Redesigning a nanobody against a Streptomyces SMP-30-like protein

The target is an SMP-30/Gluconolaconase/LRE-like region-containing protein from Streptomyces, and the sequence here may be just one domain of it. The site spans several strands and their neighbouring loops, mixing hydrophobic side chains with arginines and exposed backbone.

Target sequence: MEAAPGGTPRRVAALPTDGLPNGLALDPAGSTLYVADSSKSTVWAVPASGGKATAWLTDPALSPDPSVPFGANGLRFHRGAVWVSNSAQGTLLRIPVTATGARAGSTP

Starting nanobody: QVQLQESGGGLVQAGGSLRLSCAASGSGSRFLLTGWYRQAPGKQRELLASITSHGVTGYADSVKDRFTISRDNAKNTVYLQINSLKPEDTAVYYCNSYRLTSEGELRVYWGQGTQVTVSS

A model of the two together, with the target as the first chain:
């Protein structure tokens, strides 16, 4: 059930309670959220209208540095790709996305 | 509980500009992302711009040269500057906020909308 504008907040998804979700991005159509979870080394894909969170990408490049407890992973959708920063590791990962939202592959 | 209030809409001549505001109040969740959307009569609501808690912005191709999203952390307010307005920009403009509870629940909050009307 979609919340009306100005109405009661709507549940979008449950994310793992032992995770560390941080960065979030919307695809250009506003239909899919990508959520970085550095403790799970995972980007979750979630329907923006609400639904099941699925593991879209799990990769060690998304892991936190033990010395930086949060805020390590930013997300951005840009030029047909999801970009994931990990400031704790000083890395930026580019993950091309197909027109349907499927992952086309990843690059460091 | 978080509440969002849009403001800054109104009637404007073609070529004009407005700054829309999305003010957040309340507590109990962690801010992750705000999106600005619009919905014209008979059309689906469309995403125009977004900004994350890390300051990362995104724009729809149709507006990227004319619209700018920004955030004032001290005021818990997200702005959408809309320039070079055209009659086809006439719509109700909405903001939302995606937020995470300590229980791991991702929630979305919506404002009530602000009308933008662009005359020719």
């Amino acid at each position: 059930m979609e919340a009306a504008p100005g109405g009661t907040p709507r549940r979008v998804a449950a994310l793992p309670t032992d995770g560390l979700p941080n960065g979030l991005a919307l695809d250009p159509a506003g239909s899919t959220l990508y959520v970085a979870d550095s403790s799970k080394s995972t980007v979750w894909a979630v329907p923006a209208s609400g639904g099941k969170a699925t593991a879209w990408l799990t990769d060690p490049a998304l892991s936190p540095d033990p010395s930086v407890p949060f805020g390590a992973n930013g997300l951005r959708f840009h030029r047909g790709a999801v970009w994931v920063s990990n400031s704790a590791q000083g890395t930026l990962l580019r993950i091309p996305v197909t027109a349907t939202g499927a992952r086309a592959g990843s690059t460091p | 509980q978080v509440q969002l209030q849009e403001s800054g809409g109104g009637l404007v001549q073609a070529g004009g500009s407005l700054r829309l505001s999305c003010a957040a109040s309340g507590s109990g969740s962690r801010f992750l992302l705000t999106g600005w959307y619009r919905q014209a009569p008979g059309k689906q609501r469309e995403l125009l711009a977004s900004i994350t808690s890390h300051g990362v912005t995104g724009y729809a191709d149709s507006v990227k040269d004319r619209f700018t999203i920004s955030r004032d952390n001290a005021k818990n307010t997200v702005y959408l500057q809309i320039n070079s307005l055209k009659p086809e920009d006439t719509a109700v403009y909405y903001c939302n906020s995606y937020r995470l509870t300590s229980e791991g629940e991702l929630r979305v909050y919506w404002g009530q909308g602000t009308q933008v009307t662009v005359s020719s």

Residues are numbered sequentially along each chain, not by an antibody scheme. All structures and changes in binding are computed predictions, with no measurement to confirm them. Each variant is made from and compared with the best design so far, called the template.

At the start, the nanobody's CDR3 loop pairs backbone to backbone with the target strand from Arg10 to Leu15. CDR1 lies against target Pro21 and Leu24 to Leu26, while CDR2 reaches target Asn22 and Arg76.

1. Problem: Binder Gly104 hydrogen-bonds to the backbone of target Leu15, and binder Glu105 forms a salt bridge with target Arg11. What comes of swapping glycine 104 to threonine and glutamate 105 to tryptophan? Solution: Predicted binding is essentially unchanged, and the template stays. Thr104 keeps the bond and touches target Thr17, while Trp105 lies across target Arg11, Ala13 and Ala14. The added packing may offset the lost salt bridge.

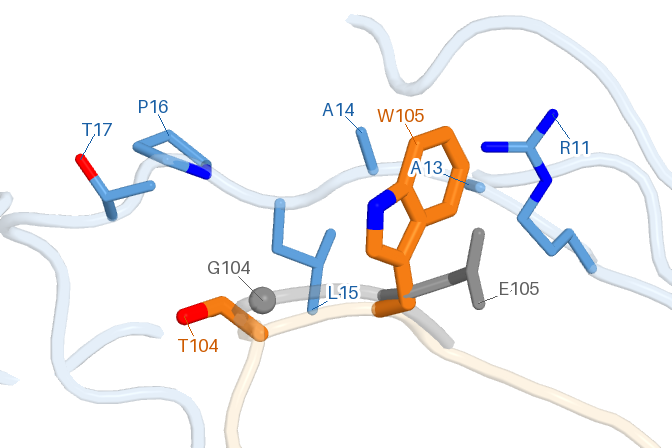
Glycine 104 to threonine and glutamate 105 to tryptophan, with old side chains gray, new ones orange, and target residues including Arg11, Ala13 and Thr17 blue. Each close-up shows one of several predicted models, with close polar atoms joined by dashes; the description keeps to bonds found in a majority of the models.

2. Problem: In CDR3, Leu100 rests on target Pro21. Does swapping leucine 100 to isoleucine matter? Solution: The swap is predicted to be tolerated but is not kept. Ile100 meets the same proline, which seems to accept either hydrophobic shape.

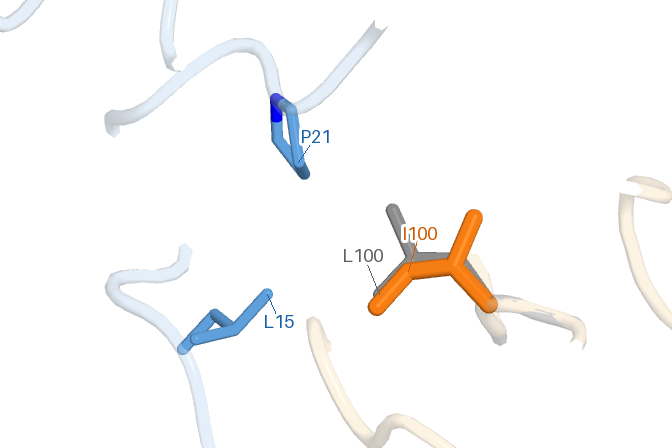
Leucine 100 to isoleucine, beside target Leu15 and Pro21.

3. Problem: Binder Tyr98 contacts target Val12 and Leu33 and bonds to the Ala48 backbone, while binder Tyr109 covers target Pro9. What about tyrosine 98 to glutamine with tyrosine 109 to phenylalanine? Solution: Predicted affinity falls sharply, and no reliable complex emerges. Losing the ring at 98 is a plausible cause, though the swaps cannot be separated.

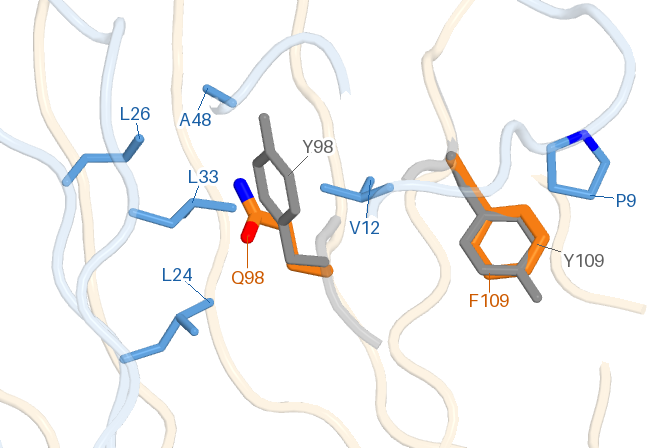
Tyrosine 98 to glutamine and tyrosine 109 to phenylalanine, overlaid on the template's pose near target Pro9, Val12 and Leu33.

4. Problem: Binder Leu32 touches target Leu24, and binder Leu106 lies on target Val12, pairing with the backbone there and at Ala13. How do leucine 32 to glycine and leucine 106 to glycine fare? Solution: Predicted binding is weaker, and the nanobody's placement is uncertain. Glycine removes packing surface and loosens the backbone, either of which could contribute.

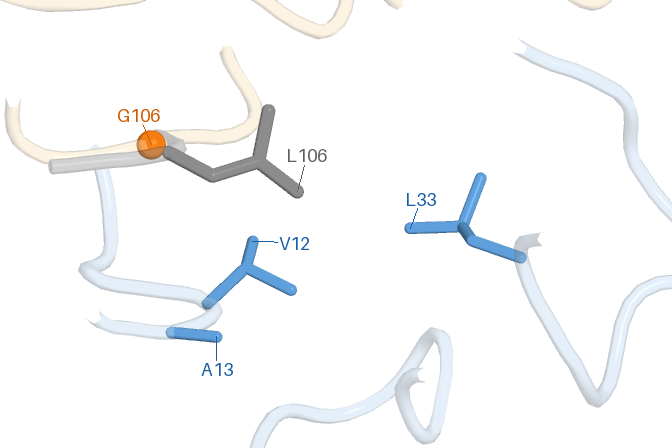
Leucine 106 to glycine, overlaid on the template's pose near target Val12, Ala13 and Leu33.

5. Problem: Binder Leu32 sits on target Leu24, while Gly58 in CDR2 has no consistent partner. What follows from leucine 32 to arginine and glycine 58 to glutamate? Solution: Predicted affinity rises, and this variant becomes the template. Arg32 still meets target Leu24 and adds a bond to the Asn22 backbone. Glu58 forms a salt bridge with target Arg76 and a hydrogen bond with His78. Together these gains appear to outweigh the bonds lost from binder Arg30 and His54 to target Pro21 and Asn22.

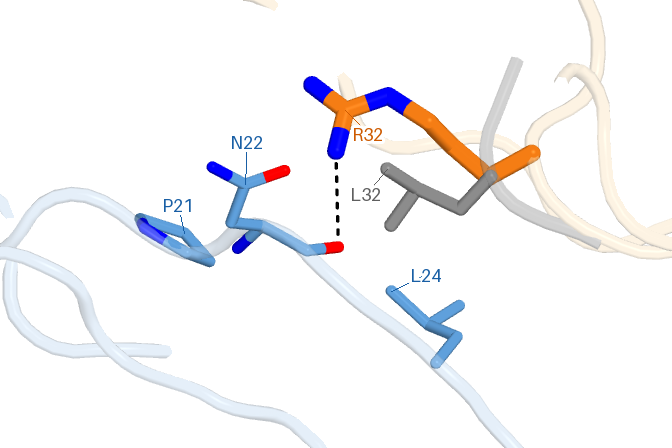
Leucine 32 to arginine, beside target Pro21, Asn22 and Leu24.

6. Problem: Binder Arg32 now engages target Asn22 and Leu24, while binder Val108 touches target Val12 and bonds to the Arg10 backbone. What do arginine 32 to lysine and valine 108 to proline do? Solution: The pair is predicted to be severely damaging and gives no dependable structure. Proline lacks a backbone amide hydrogen and may disrupt the strand pairing, though lysine could share the blame.

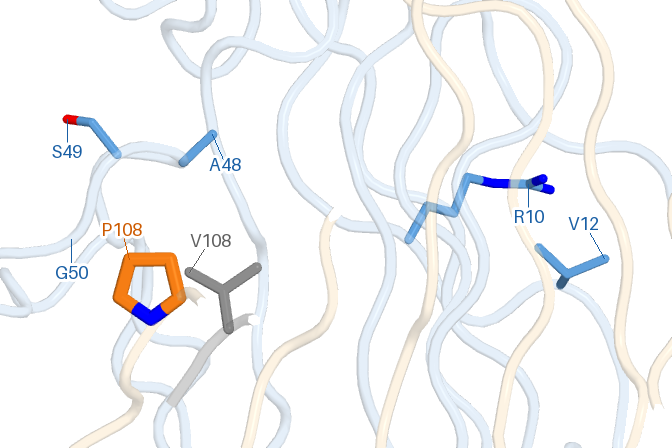
Valine 108 to proline, near target Arg10, Val12 and Ala48.

7. Problem: Binder Gly104 pairs with target Leu15, and binder Leu106 with target Val12 and Ala13. What is the effect of glycine 104 to tyrosine and leucine 106 to lysine? Solution: Predicted binding is greatly reduced, with no clear docking position. A charge beside target Val12, or a bulky ring in the loop, may be hard to accommodate.

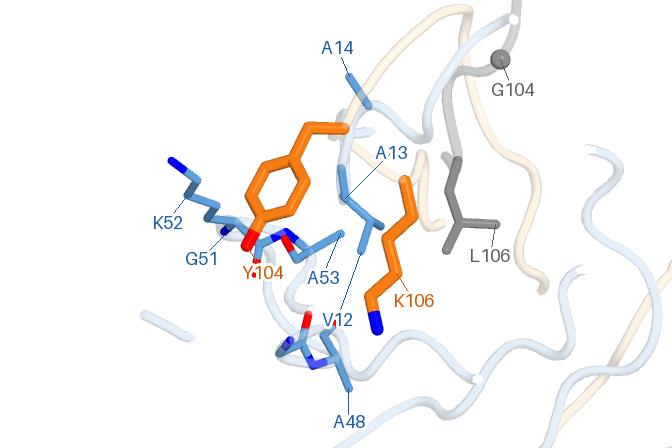
Glycine 104 to tyrosine and leucine 106 to lysine, overlaid on the template's pose near target Val12, Ala13 and Ala14.

8. Problem: Binder Tyr98 spans target Val12, Leu33 and Ala48. What happens with tyrosine 98 to asparagine alone? Solution: Predicted affinity falls steeply, and the complex cannot be modelled with confidence. A short polar side chain probably cannot cover this hydrophobic patch as the ring does.

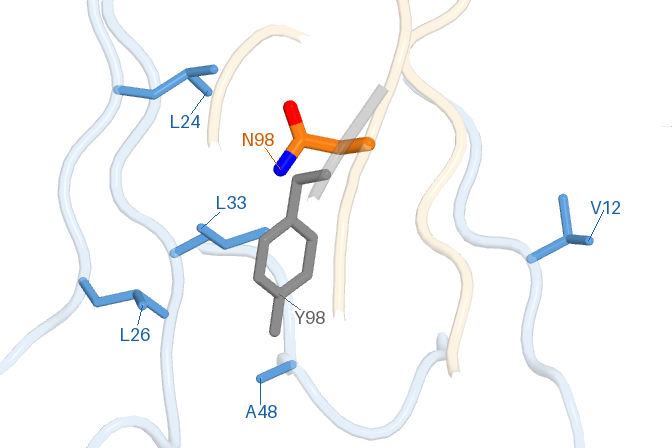
Tyrosine 98 to asparagine, among target Val12, Leu33 and Ala48.

9. Problem: Binder Glu58 holds target Arg76 and His78, while binder Arg107 only grazes target Arg10 to Val12. What about glutamate 58 to valine with arginine 107 to glutamate? Solution: Predicted binding is much weaker. Val58 touches target Pro28 and Glu107 touches target Pro9, while binder Tyr98 loses its bond to target Ala48. Giving up the polar contacts at 58 likely explains part of the drop.

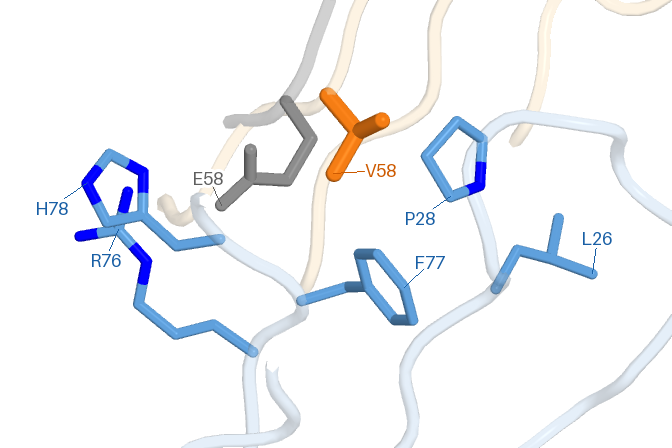
Glutamate 58 to valine, near target Pro28, Arg76 and His78.

10. Problem: The binder's own Leu33 lies along target Leu24, Ala25 and Leu26, and its Tyr109 meets target Pro9. How do leucine 33 to asparagine and tyrosine 109 to leucine perform? Solution: They are predicted to be highly damaging, leaving the binding arrangement unresolved. A polar group on a hydrophobic strand, or the missing ring over the proline, could be responsible.

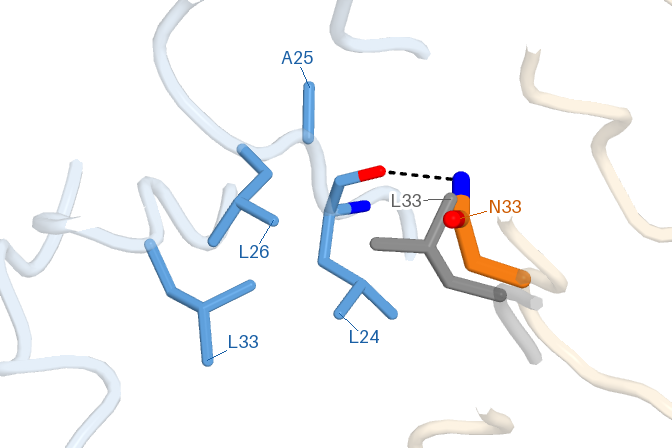
Binder leucine 33 to asparagine, beside target Leu24, Ala25 and Leu26.

11. Problem: Binder Glu58 bonds to target Arg76 and His78. What does glutamate 58 to leucine do by itself? Solution: Predicted binding is reduced. Leu58 merely brushes target Leu26 to Pro28 and Phe77. It can make neither the salt bridge nor the hydrogen bond, suggesting that the carboxylate is what counts here.

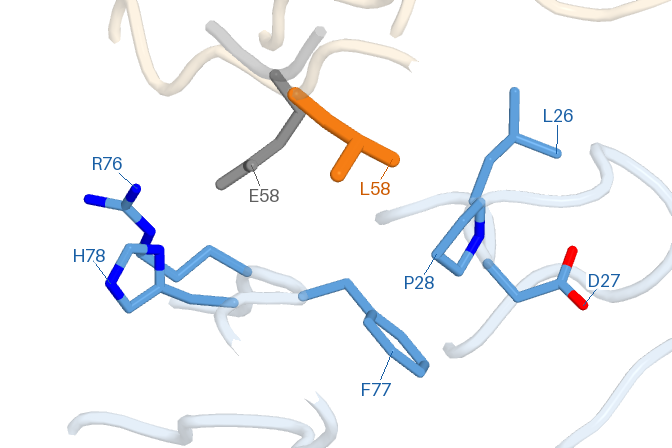
Glutamate 58 to leucine, near target Pro28, Arg76, Phe77 and His78.

12. Problem: Binder Arg32 leans on target Leu24 and bonds to the Asn22 backbone. How does arginine 32 to isoleucine compare? Solution: Predicted affinity falls a long way, with no trustworthy placement. Since leucine fits here in the starting design, the trouble may be isoleucine's branching next to the backbone more than its hydrophobicity.

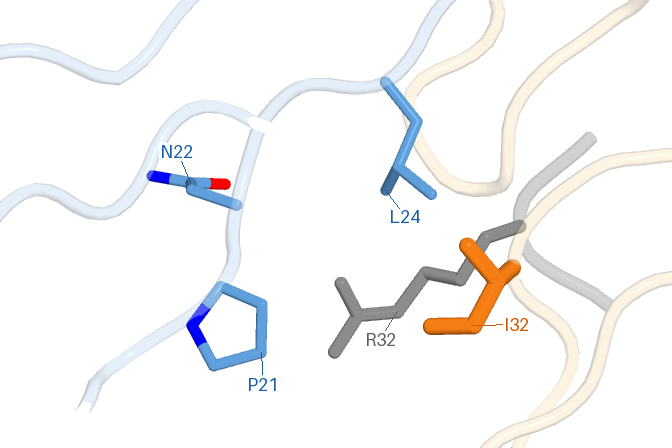
Arginine 32 to isoleucine, beside target Pro21, Asn22 and Leu24.

13. Problem: Given those same contacts with target Asn22 and Leu24, what about arginine 32 to methionine? Solution: Predicted binding is about unchanged, so arginine stays. Met32 nestles against both residues, and binder Arg30 and His54 regain their original bonds, although binder Glu58 loses its bond to target His78. A long, unbranched side chain seems to suffice without a charge.

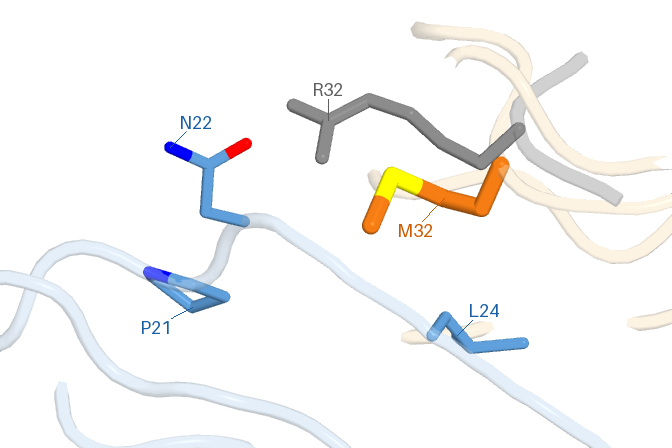
Arginine 32 to methionine, beside target Pro21, Asn22 and Leu24.

14. Problem: In CDR3, Arg107 makes only glancing contact with target Arg10, Arg11 and Val12. What does arginine 107 to tyrosine bring? Solution: The swap is predicted to be advantageous and joins the template. Tyr107 lies against target Pro9, Arg10 and Arg11, though binder Glu105 loses its salt bridge. The ring probably helps by adding packing while removing a positive charge beside the target's arginines.

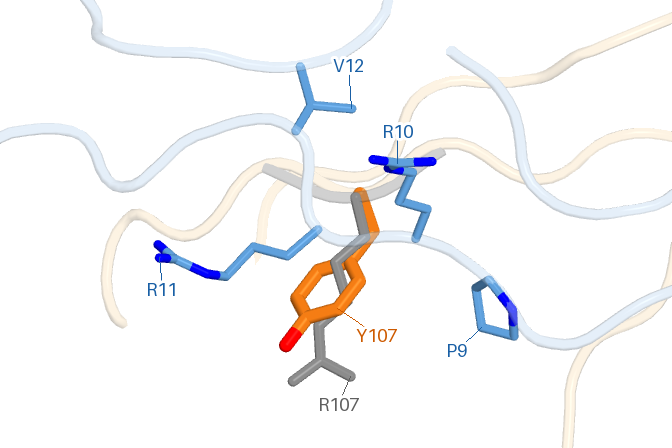
Arginine 107 to tyrosine, along target Pro9, Arg10, Arg11 and Val12.

15. Problem: Binder Tyr98 meets target Val12, Leu33 and Ala48, and binder Leu100 meets target Pro21. What results from tyrosine 98 to tryptophan and leucine 100 to glutamine? Solution: Predicted affinity falls. Trp98 contacts target Leu26, Leu33, Val46 and Ala48, but Gln100 leaves the proline and scarcely reaches target Leu15. Binder Glu58 also parts from target His78. The larger ring may shift the fit, or glutamine may suit its hydrophobic surroundings poorly.

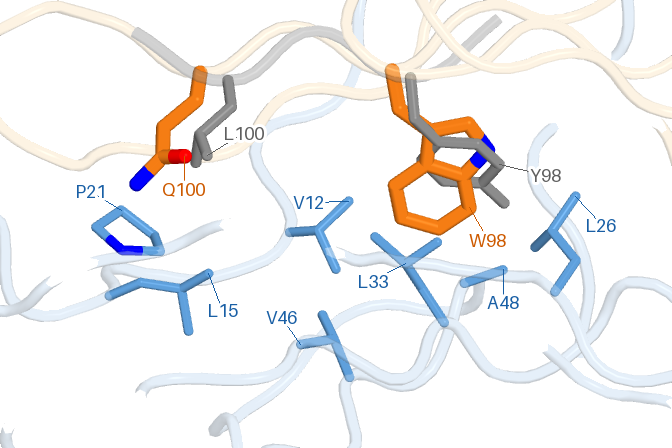
Tyrosine 98 to tryptophan and leucine 100 to glutamine, near target Leu15, Pro21, Leu33 and Val46.

16. Problem: Binder Arg32 contacts target Asn22 and Leu24, and binder Val108 contacts target Arg10 and Val12. How do arginine 32 to methionine and valine 108 to isoleucine combine? Solution: Predicted binding is weaker. Both positions keep their neighbours, so the contacts offer little explanation. Methionine's tolerance on the previous template casts some suspicion on Ile108.

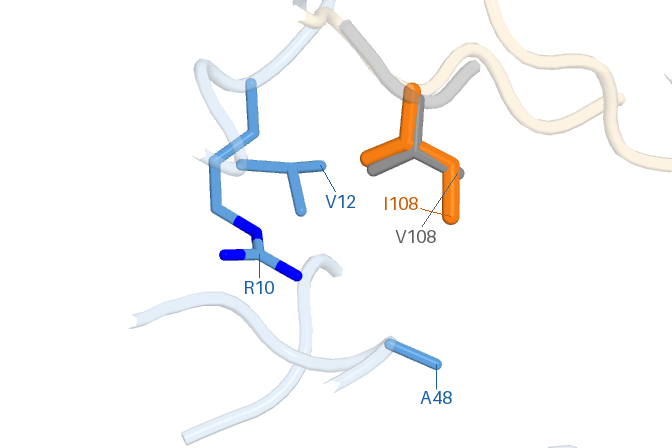
Valine 108 to isoleucine, near target Arg10, Val12 and Ala48.

17. Problem: Binder Glu103 skims target Leu15 and Thr17, while binder Leu106 pairs with target Val12 and Ala13. What about glutamate 103 to aspartate and leucine 106 to asparagine? Solution: Predicted binding is far weaker, and the nanobody shifts. Asp103 has no lasting contact, Asn106 loses the strand pairing, and binder Val56 and Thr57 let go of target Arg76. Leucine may help hold the strand in register, though this pair cannot prove it.

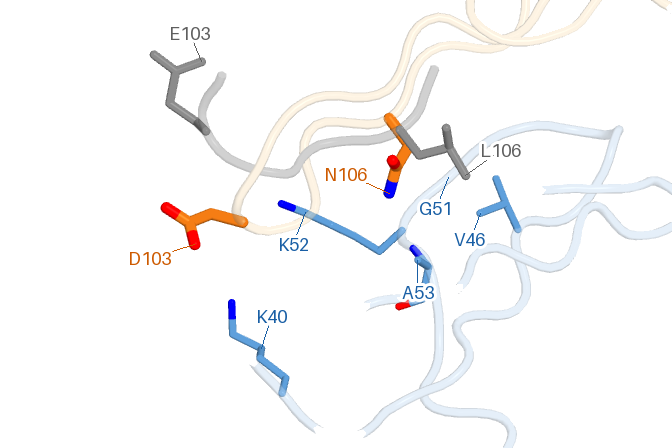
Glutamate 103 to aspartate and leucine 106 to asparagine, with the template overlaid on the new pose near target Val46, Gly51 and Ala53.

18. Problem: Binder Leu100 and Tyr109 rest on target Pro21 and Pro9, respectively. What follows from leucine 100 to isoleucine with tyrosine 109 to tryptophan? Solution: Predicted binding is improved, and both swaps enter the template. Ile100 reaches target Leu15 as well as Pro21, and Trp109 stays on target Pro9. Binder Arg32 gains a bond to the target's Pro21 backbone, while binder Tyr98 loses its bond to target Ala48. Snugger packing may explain the gain, but neither swap is tested alone on this template.

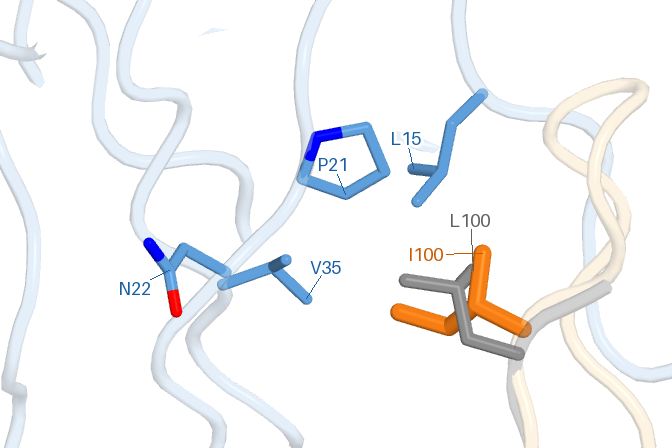
Leucine 100 to isoleucine, among target Leu15, Pro21, Asn22 and Val35.

19. Problem: Binder Tyr98 now touches target Val12, Leu24 and Leu33, and binder Trp109 covers target Pro9. What do tyrosine 98 to phenylalanine and tryptophan 109 to tyrosine change? Solution: They are predicted to be tolerated, and the template stands. Phe98 meets target Leu26 and Leu33, while Tyr109 keeps the proline contact. This suggests that the ring at 98 matters more than its hydroxyl.

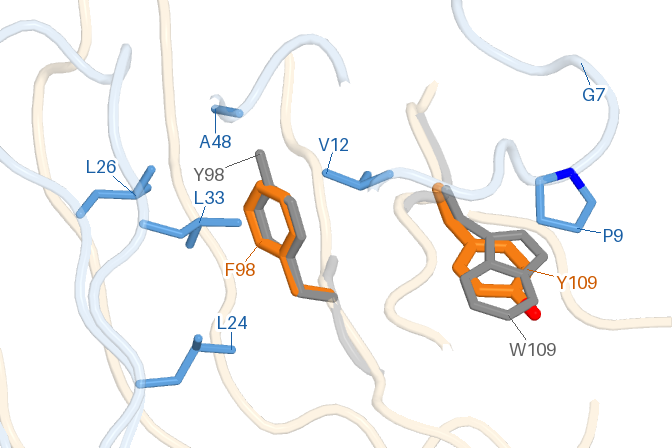
Tyrosine 98 to phenylalanine and tryptophan 109 to tyrosine, near target Pro9, Leu26 and Leu33.

The best design overall is variant 18, which carries Arg32, Glu58, Ile100, Tyr107 and Trp109. Its predicted binding is much stronger than the starting nanobody's, with moderate confidence in the modelled interface.

Final nanobody: QVQLQESGGGLVQAGGSLRLSCAASGSGSRFRLTGWYRQAPGKQRELLASITSHGVTEYADSVKDRFTISRDNAKNTVYLQINSLKPEDTAVYYCNSYRITSEGELYVWWGQGTQVTVSS

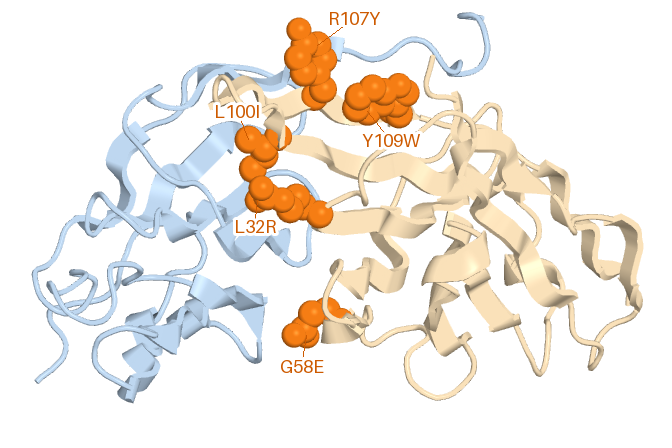
The final complex, with the target pale blue, the binder pale orange, and side chains that differ from the start as orange spheres.

The predictions favor a binder whose CDR3 pairs with the target's Arg10 to Leu15 strand through the backbone at positions 104, 106 and 108, keeping leucine at 106 and valine at 108. Around this they favor hydrophobic cover: tyrosine or phenylalanine at 98, isoleucine or leucine at 100, tyrosine at 107 beside the target's arginines, and an aromatic ring at 109 over target Pro9. In CDR1, unbranched arginine or methionine suits position 32, with the binder's Leu33 retained next to it. In CDR2, glutamate at 58 complements target Arg76 and His78.

Single swaps argue against isoleucine at binder position 32, leucine at 58 and asparagine at 98. Paired swaps also suggest, less firmly, avoiding glycine or polar residues at 106, polar residues at 33 and 100, and proline or isoleucine at 108.